# Editing an antibody Fv against an Acb2/Tad1 hairpin domain

A phenylalanine on a helix, with several aspartates nearby, marks this site on the Acb2/Tad1 hairpin domain-containing protein. All structures and binding outcomes here are computational predictions, and none has been measured.

Target sequence: MENQHKKIKGYRDLSQQEINLMNKIKQHAEDTGKLLDEVFALRFDQDNDFITDNPNPDNITYDQVQESFRVLSIAKENLQQGYMWAVRSVALPETF

Starting Fv: VH: EVQLQQSGAELVRPGASVKLSCKASGYGLTSRKMHWVKQTPVHGLEWIGAIKLSNGNIVYNQKFKGKATLTADISSTTAYMELRSLTSEDSAVYFCISIYLAGYEDYWGQGTTLTVSS VL: DIVMTQSPSSLAVSAGEKVTLSCKSSQSLGFPYMPPLPLAWYQQKPGLSPTLLIYWASRRDSGVPDRFTGSGSGTDFTLTITSVQAEDLAVYYCKQFYLRHTFGGGTKLEIK

A model of the two together, with the target as the first chain:
Amino acid sequence: MENQHKKIKGYRDLSQQEINLMNKIKQHAEDTGKLLDEVFALRFDQDNDFITDNPNPDNITYDQVQESFRVLSIAKENLQQGYMWAVRSVALPETF
Amino acid sequence: EVQLQQSGAELVRPGASVKLSCKASGYGLTSRKMHWVKQTPVHGLEWIGAIKLSNGNIVYNQKFKGKATLTADISSTTAYMELRSLTSEDSAVYFCISIYLAGYEDYWGQGTTLTVSS
Amino acid sequence: DIVMTQSPSSLAVSAGEKVTLSCKSSQSLGFPYMPPLPLAWYQQKPGLSPTLLIYWASRRDSGVPDRFTGSGSGTDFTLTITSVQAEDLAVYYCKQFYLRHTFGGGTKLEIK
């Protein structure tokens, strides 16, 4: 492999095909974020039912709704990191 | 797509009650909440409350507890709002809004004008 | 109740100008674990029902032109219109939906 760890500057010139692939990856990341936001919105609605003392017909508990918020945050962080690595796999910055 | 048809304009005397309706048609209606909003030139938009069409779960703005009563008829996909003990301060345009998820797919009715006058 | 305060109450600008509308909440709208902020912006043109412009503080609703941008966090939120058009004449409302729903008092935008 090349000795690229000595370069401090950013990145190599990208081809148009590489630019297009990076843009597609970014679009998929945005679509994934919107999907996660829909899950948050569902749990937000259920949380409002508990706060207003309404029955929740989805057979879910208050503690489960709170856990869902926590794990969705973890999912978002991991997916953001995954998409960052996917973009890096195309851009191939020269050093650490 | 959701369509909302609100009942027609109302002219009523102080002290009376009125029942406004909002009929929904379209896809996925039973999972939605129907919200009600009051609009006046002085106060702008004020949220009154919401009712979930599938199970009747209700939340009210504290300001409108005792003034407004929300109900729904699941079989006809119609939400109702009754306003009681009417005064001139209740004169307003009232909107119903169908909301699937918080911040998603907001559909507004055309509004119902209520005039309370002696 | 969370109070939403909008400013200015009204303004008039020339077409093509940039405007920034302010919306402030009486308490923070964020949670740990709730990454979107429960704040929306609505546009109401004269004689019409309001329509959704921005949800979750910064996401444009479908069909909303790119010149509309929502931003902010905590208690301070803004709607920016980068090149005002004649059809943007409207009253603009913010709304929080964290617990119950509360609208701001609105900002009337006029085009000279």

Numbering is sequential along each chain. Binder residues are labelled VH or VL, and unlabelled residues belong to the target.

The phenylalanine is F44. In the starting model, residues from all three VL CDRs and from CDR-H3 surround it. VH K33 and VH K52 form salt bridges with D45, and CDR-L1 reaches F69 and K76. Each trial is compared with the working design, the best so far.

## Trial 1: VL P36→L

Leucine at this CDR-L1 position is predicted to bind better. The proline only grazes D37, whereas leucine rests against F40, plausibly covering more of that hydrophobic ring. VL Y33 loses contact with F69, but the edit joins the working design.

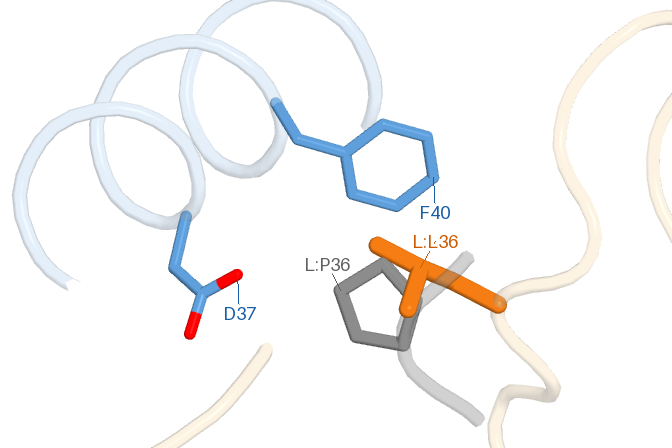
VL P36→L beside D37 and F40, with the old side chain gray, the new one orange and target residues blue. Only one of the repeated predictions is pictured each time, with dashes for its possible hydrogen bonds; the text goes by what most predictions agree on, which may be fewer bonds.

## Trial 2: VL F31→M

Methionine in this CDR-L1 slot leaves predicted binding about the same. It meets F40 and F44 as phenylalanine does, and VL Y33 regains F69. An aromatic ring seems unnecessary here, though the edit is not kept.

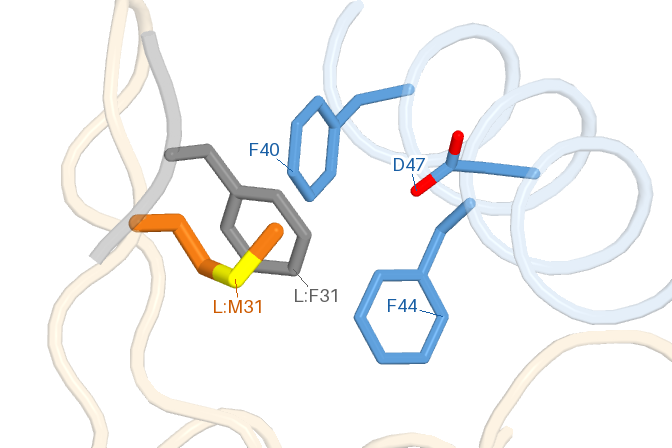
VL F31→M with F40, F44 and D47.

## Trial 3: VH V59→A

Trimming this CDR-H2 valine to alanine makes little predicted difference. Packing against T52 fades, and VH N57 and VH I58 release N54 and P55. New hydrogen bonds from VH N55 to N56 and a salt bridge from VH K52 to D58 may compensate. Valine stays.

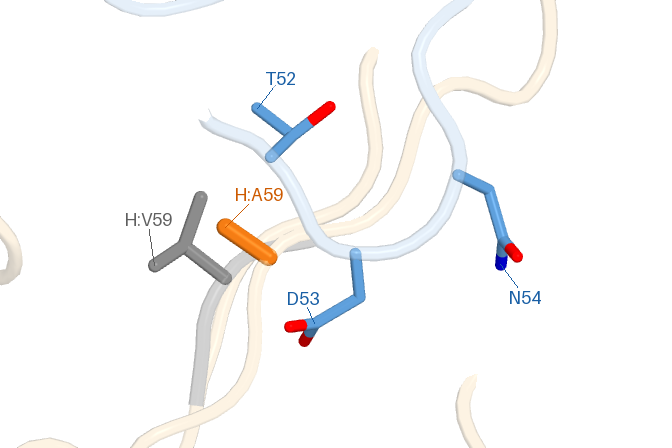
VH V59→A with T52, D53 and N54.

## Trial 4: VL F31→L, Y33→W and L99→I

With these CDR-L1 and CDR-L3 edits, predicted binding is roughly level. VL W33 trades a backbone hydrogen bond to S73 for packing against F40 and F69, while VL L31 and VL I99 lose steady contact with the target. Gains and losses may cancel, and none is kept.

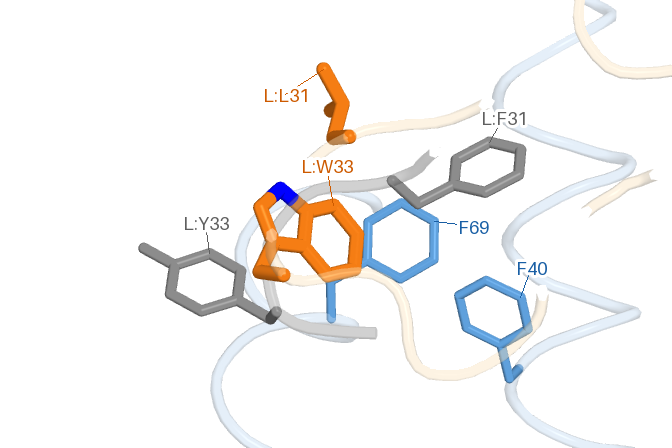
VL Y33→W and F31→L with F40 and F69, the old binder overlaid on the new pose.

## Trial 5: VH G103→T, VL L36→P and Y98→F

This combination is predicted to bind worse and is dropped. In CDR-H3, VH T103 only brushes E38. The restored VL P36 still meets F40, but VL F98 in CDR-L3 loosens from F44, and CDR-H2 gives up N54 and P55 for other partners. Undoing trial 1 may contribute, though no edit is isolated.

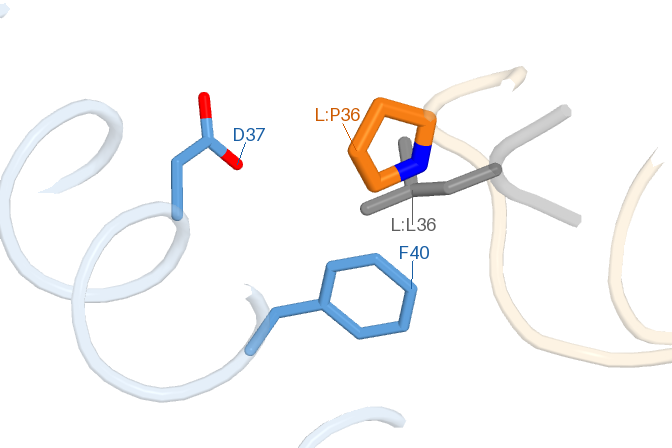
VL L36→P with D37 and F40.

## Trial 6: VH G103→T, VL F31→G and L99→A

The variant carrying these edits is predicted to bind far better. VL A99 gives up T52, keeps I51 and gains a backbone hydrogen bond to N48, perhaps because a small side chain lets CDR-L3 approach closely. VL G31 leaves F40 and F44, and VH T103 just grazes A41. Nearby, VH Y104 gains packing against F44 and a hydrogen bond to D45.

The credit belongs to the set, and all three enter the working design.

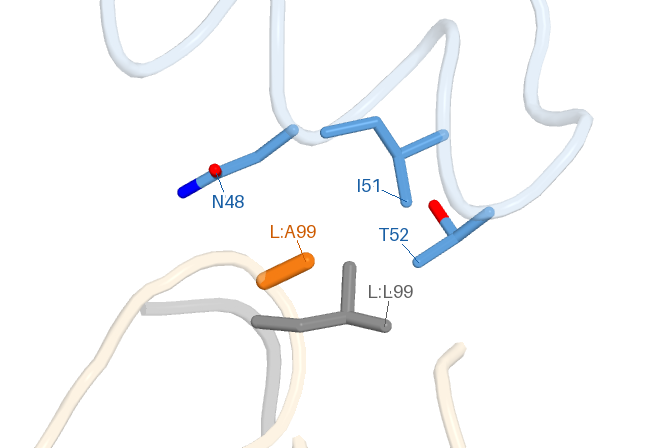
VL L99→A with N48, I51 and T52.

## Trial 7: VL Y98→F

Removing this tyrosine's hydroxyl is predicted to make binding worse. Tyrosine lies against F44, D47 and I51 and hydrogen-bonds to D47, while phenylalanine keeps only F44. VH Y104 also loses contacts, so the cost may reflect wider repacking as well as the missing bond. Tyrosine stays.

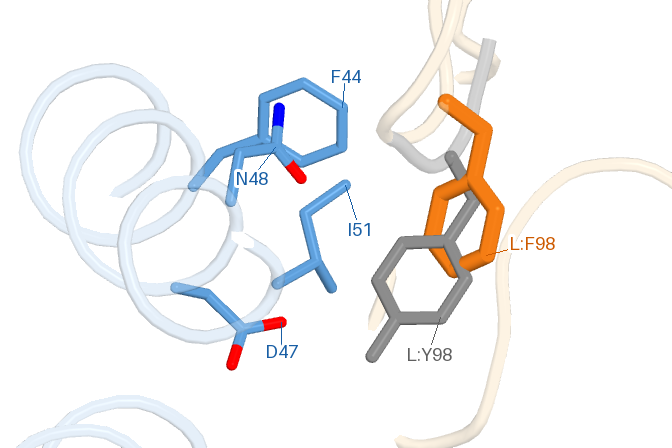
VL Y98→F with F44, D47, N48 and I51.

## Trial 8: VL P35→T, L36→Y and P38→H

This rewritten CDR-L1 is predicted to bind far worse. In the working design, VL P35 meets F40, F69 and L72, VL L36 meets D37 and F40, and VL P38 meets F44. More polar side chains may suit this largely hydrophobic patch poorly, and losing both prolines may reshape the loop. The variant cannot be placed reliably, so these remain guesses, and it is discarded.

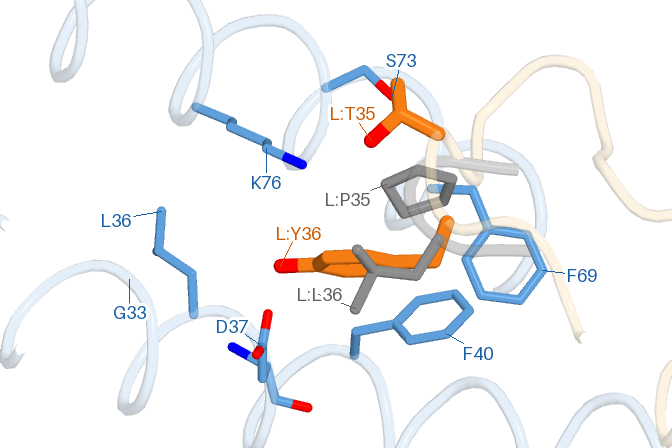
VL L36→Y and P35→T overlaid on the earlier design's pose, near L36, D37, F40 and F69.

## Trial 9: VH I58→N, VL F97→V and R100→E

Predicted binding is far worse with this set, which is not kept. It removes the VL F97 ring from F44, reverses a CDR-L3 charge near an acidic surface, and alters the CDR-H2 residue whose backbone bonds to N54. With no trustworthy model of the complex, the cause stays open.

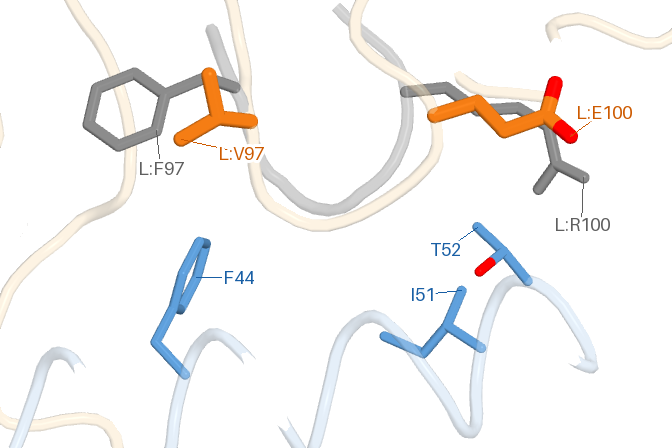
VL F97→V and R100→E with F44, I51 and T52.

## Trial 10: VL Y33→W, F97→W and Y98→L

The Fv with these edits is predicted to bind far worse and is set aside. VL W33 loses the tyrosine's contacts with F69, R70 and S73. VL W97 and VL L98 both meet F44, but the leucine misses D47 and I51. The pose also shifts, suggesting that covering F44 is not enough to hold it.

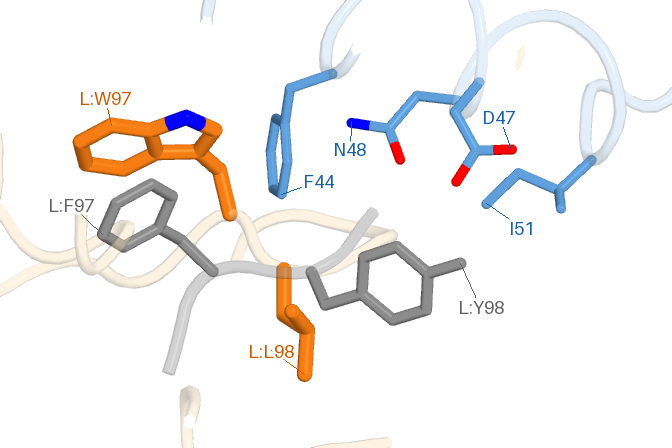
VL Y98→L and F97→W with F44, D47, N48 and I51.

## Trial 11: VH I58→L, L101→Y and VL F97→M

These substitutions leave predicted binding essentially unchanged. VH L58 keeps the bond to N54, as a backbone contact can. In CDR-H3, VH Y101 takes up A41 and F44 as VH Y104 loses them, apparently one ring replacing another. VL M97 only skims F44 and N48. The working design stands.

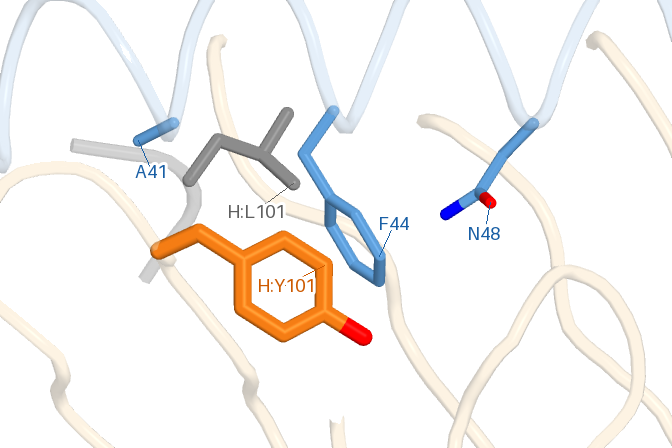
VH L101→Y with A41, F44 and N48, the old binder overlaid on the new pose.

## Trial 12: VH K52→R, VL M34→W and P35→I

Together these edits are predicted to bind better. VH R52 preserves the salt bridges to D45 and D49. In CDR-L1, VL W34 adds F44 to the methionine's F40 and F69. VL I35 keeps F40 and L72 and trades F69 for the target's L36, S73 and K76.

Fuller hydrophobic coverage plausibly outweighs the contacts VH Y104 loses, although no edit is tested alone. All three are carried forward.

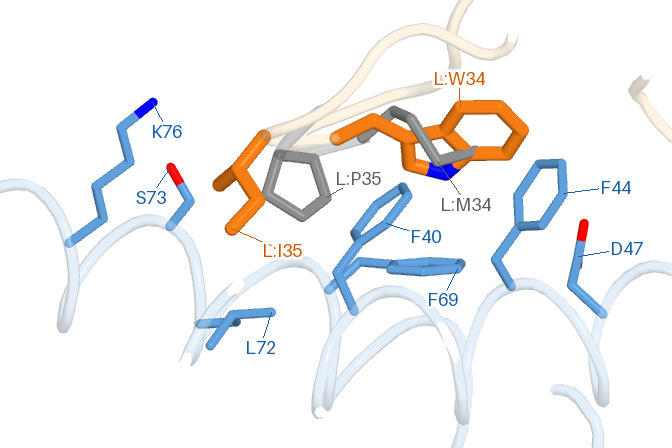
VL P35→I and M34→W with F40, F44, F69, L72, S73 and K76.

## Trial 13: VH R32→H, VL I35→L and Y98→L

This trio is predicted to bind worse and is rejected. VH position 32, in CDR-H1, has no steady contact either way, and VL L35 loses only S73. The clearest loss is at VL L98, which keeps F44 but leaves D47, N48 and I51, making it the likeliest cause.

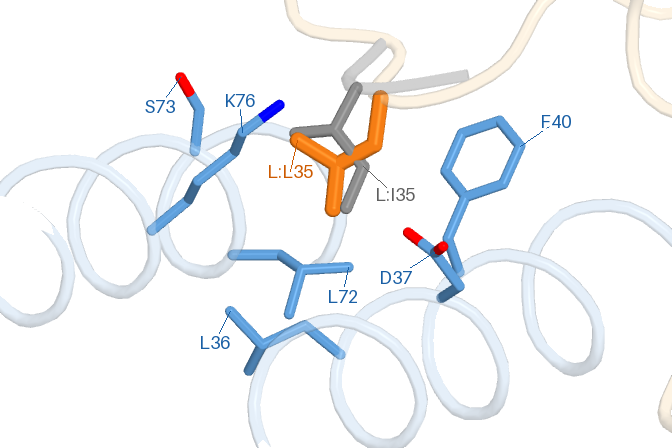
VL I35→L with L36, D37, F40, L72, S73 and K76.

## Trial 14: VH R52→K, VL Y33→L and L36→P

Far worse binding is predicted for this variant, which is dropped. VH K52 keeps the salt bridges, so the trouble probably lies in CDR-L1. VL L33 leaves F69 and R70, VL P36 leaves D37, and the unedited VL W34 slips off F40 and F44.

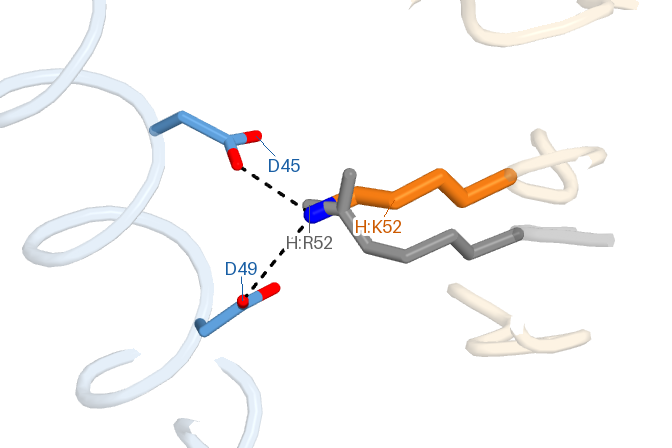
VH R52→K with D45 and D49.

## Trial 15: VL L36→F

Phenylalanine here is predicted to bind worse. It meets D37 and F40 just as leucine does, but VL I35 loses the target's L36. The ring may crowd its neighbor, though the contacts explain little. Leucine stays.

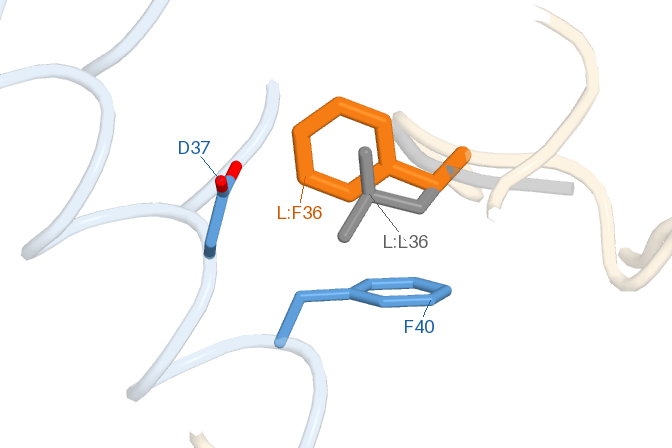
VL L36→F with D37 and F40.

## Trial 16: VH R52→E, I58→V and VL A99→D

The prediction for these edits is worse binding, and none is kept. VH E52 loses the salt bridges to D45 and D49, VL D99 loses the backbone bond to N48, and VH V58 only brushes N54. Adding carboxylates beside an aspartate-rich helix probably brings repulsion too.

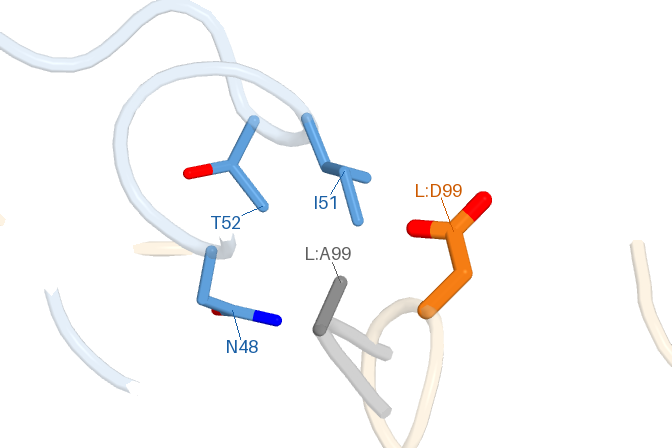
VL A99→D with N48, I51 and T52.

## Trial 17: VL Y98→F

On the current working design, this edit leaves predicted binding about the same. The hydrogen bond to D47 goes, but unlike in trial 7 the ring stays against F44, D47, N48 and I51. That broad packing may matter more than the hydroxyl. Tyrosine is retained.

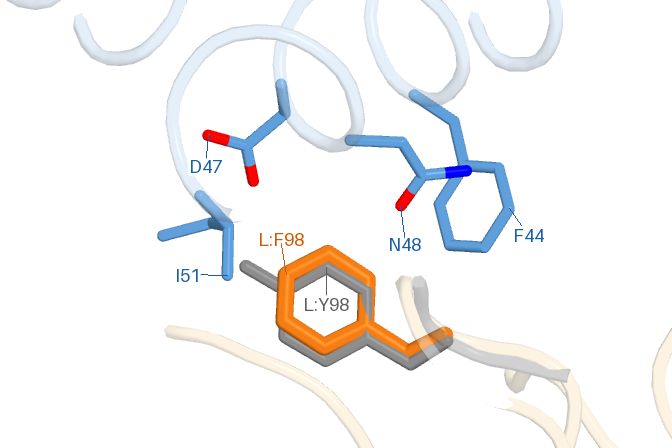
VL Y98→F with F44, D47, N48 and I51.

## Trial 18: VH A102→K, VL F97→I and Y98→R

Predicted binding holds roughly steady with this set. VH K102 in CDR-H3 rests against E38, and VL I97 still meets F44. VL R98 keeps F44 and I51 and forms a salt bridge with D47, so a long cationic side chain can apparently stand in for the ring. These edits are not adopted.

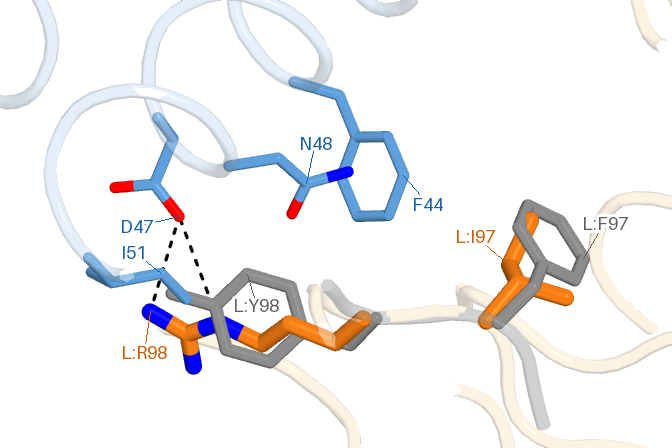
VL Y98→R and F97→I with F44, D47, N48 and I51.

## The resulting design

The best design overall comes from trial 12. It carries VH K52→R and G103→T, with VL F31→G, M34→W, P35→I, P36→L and L99→A. Its interface is modelled with confidence, and it is predicted to bind far better than the start.

Final Fv: VH: EVQLQQSGAELVRPGASVKLSCKASGYGLTSRKMHWVKQTPVHGLEWIGAIRLSNGNIVYNQKFKGKATLTADISSTTAYMELRSLTSEDSAVYFCISIYLATYEDYWGQGTTLTVSS VL: DIVMTQSPSSLAVSAGEKVTLSCKSSQSLGGPYWILLPLAWYQQKPGLSPTLLIYWASRRDSGVPDRFTGSGSGTDFTLTITSVQAEDLAVYYCKQFYARHTFGGGTKLEIK

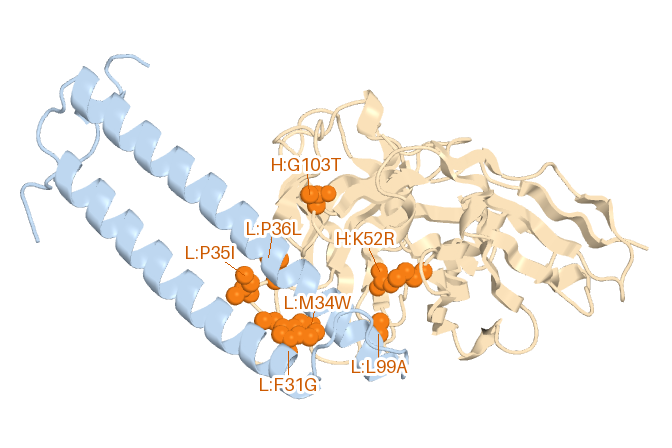
The whole final complex, target pale blue and binder pale orange, with side chains that differ from the start as orange spheres.

## What the target wants

The predictions favor broad hydrophobic coverage of F40 and F44, extending to F69 and L72. VL W34, I35 and L36 supply much of it, while VL P38, W56 and F97 and VH L101 surround F44. Tyrosine at VL 33 reaches F69 and R70. Extra bulk is no sure gain: leucine is preferred over both proline and phenylalanine at VL 36.

In CDR-L3, the models favor a side chain at VL 98 that reaches beyond F44 to D47 and I51, with tyrosine the most dependable. They also favor a small VL 99 with its backbone bonded to N48, although that edit and glycine at VL 31 appear only within a set.

The acidic residues are best met by positive charge: VH K33 and R52 at D45, VH R52 also at D49, and VL R59 at D37. The predictions argue against acidic side chains at VH 52 and VL 99, leucine at VL 33 or 98, and a more polar VL 35–38 segment, though each was tried only alongside other edits.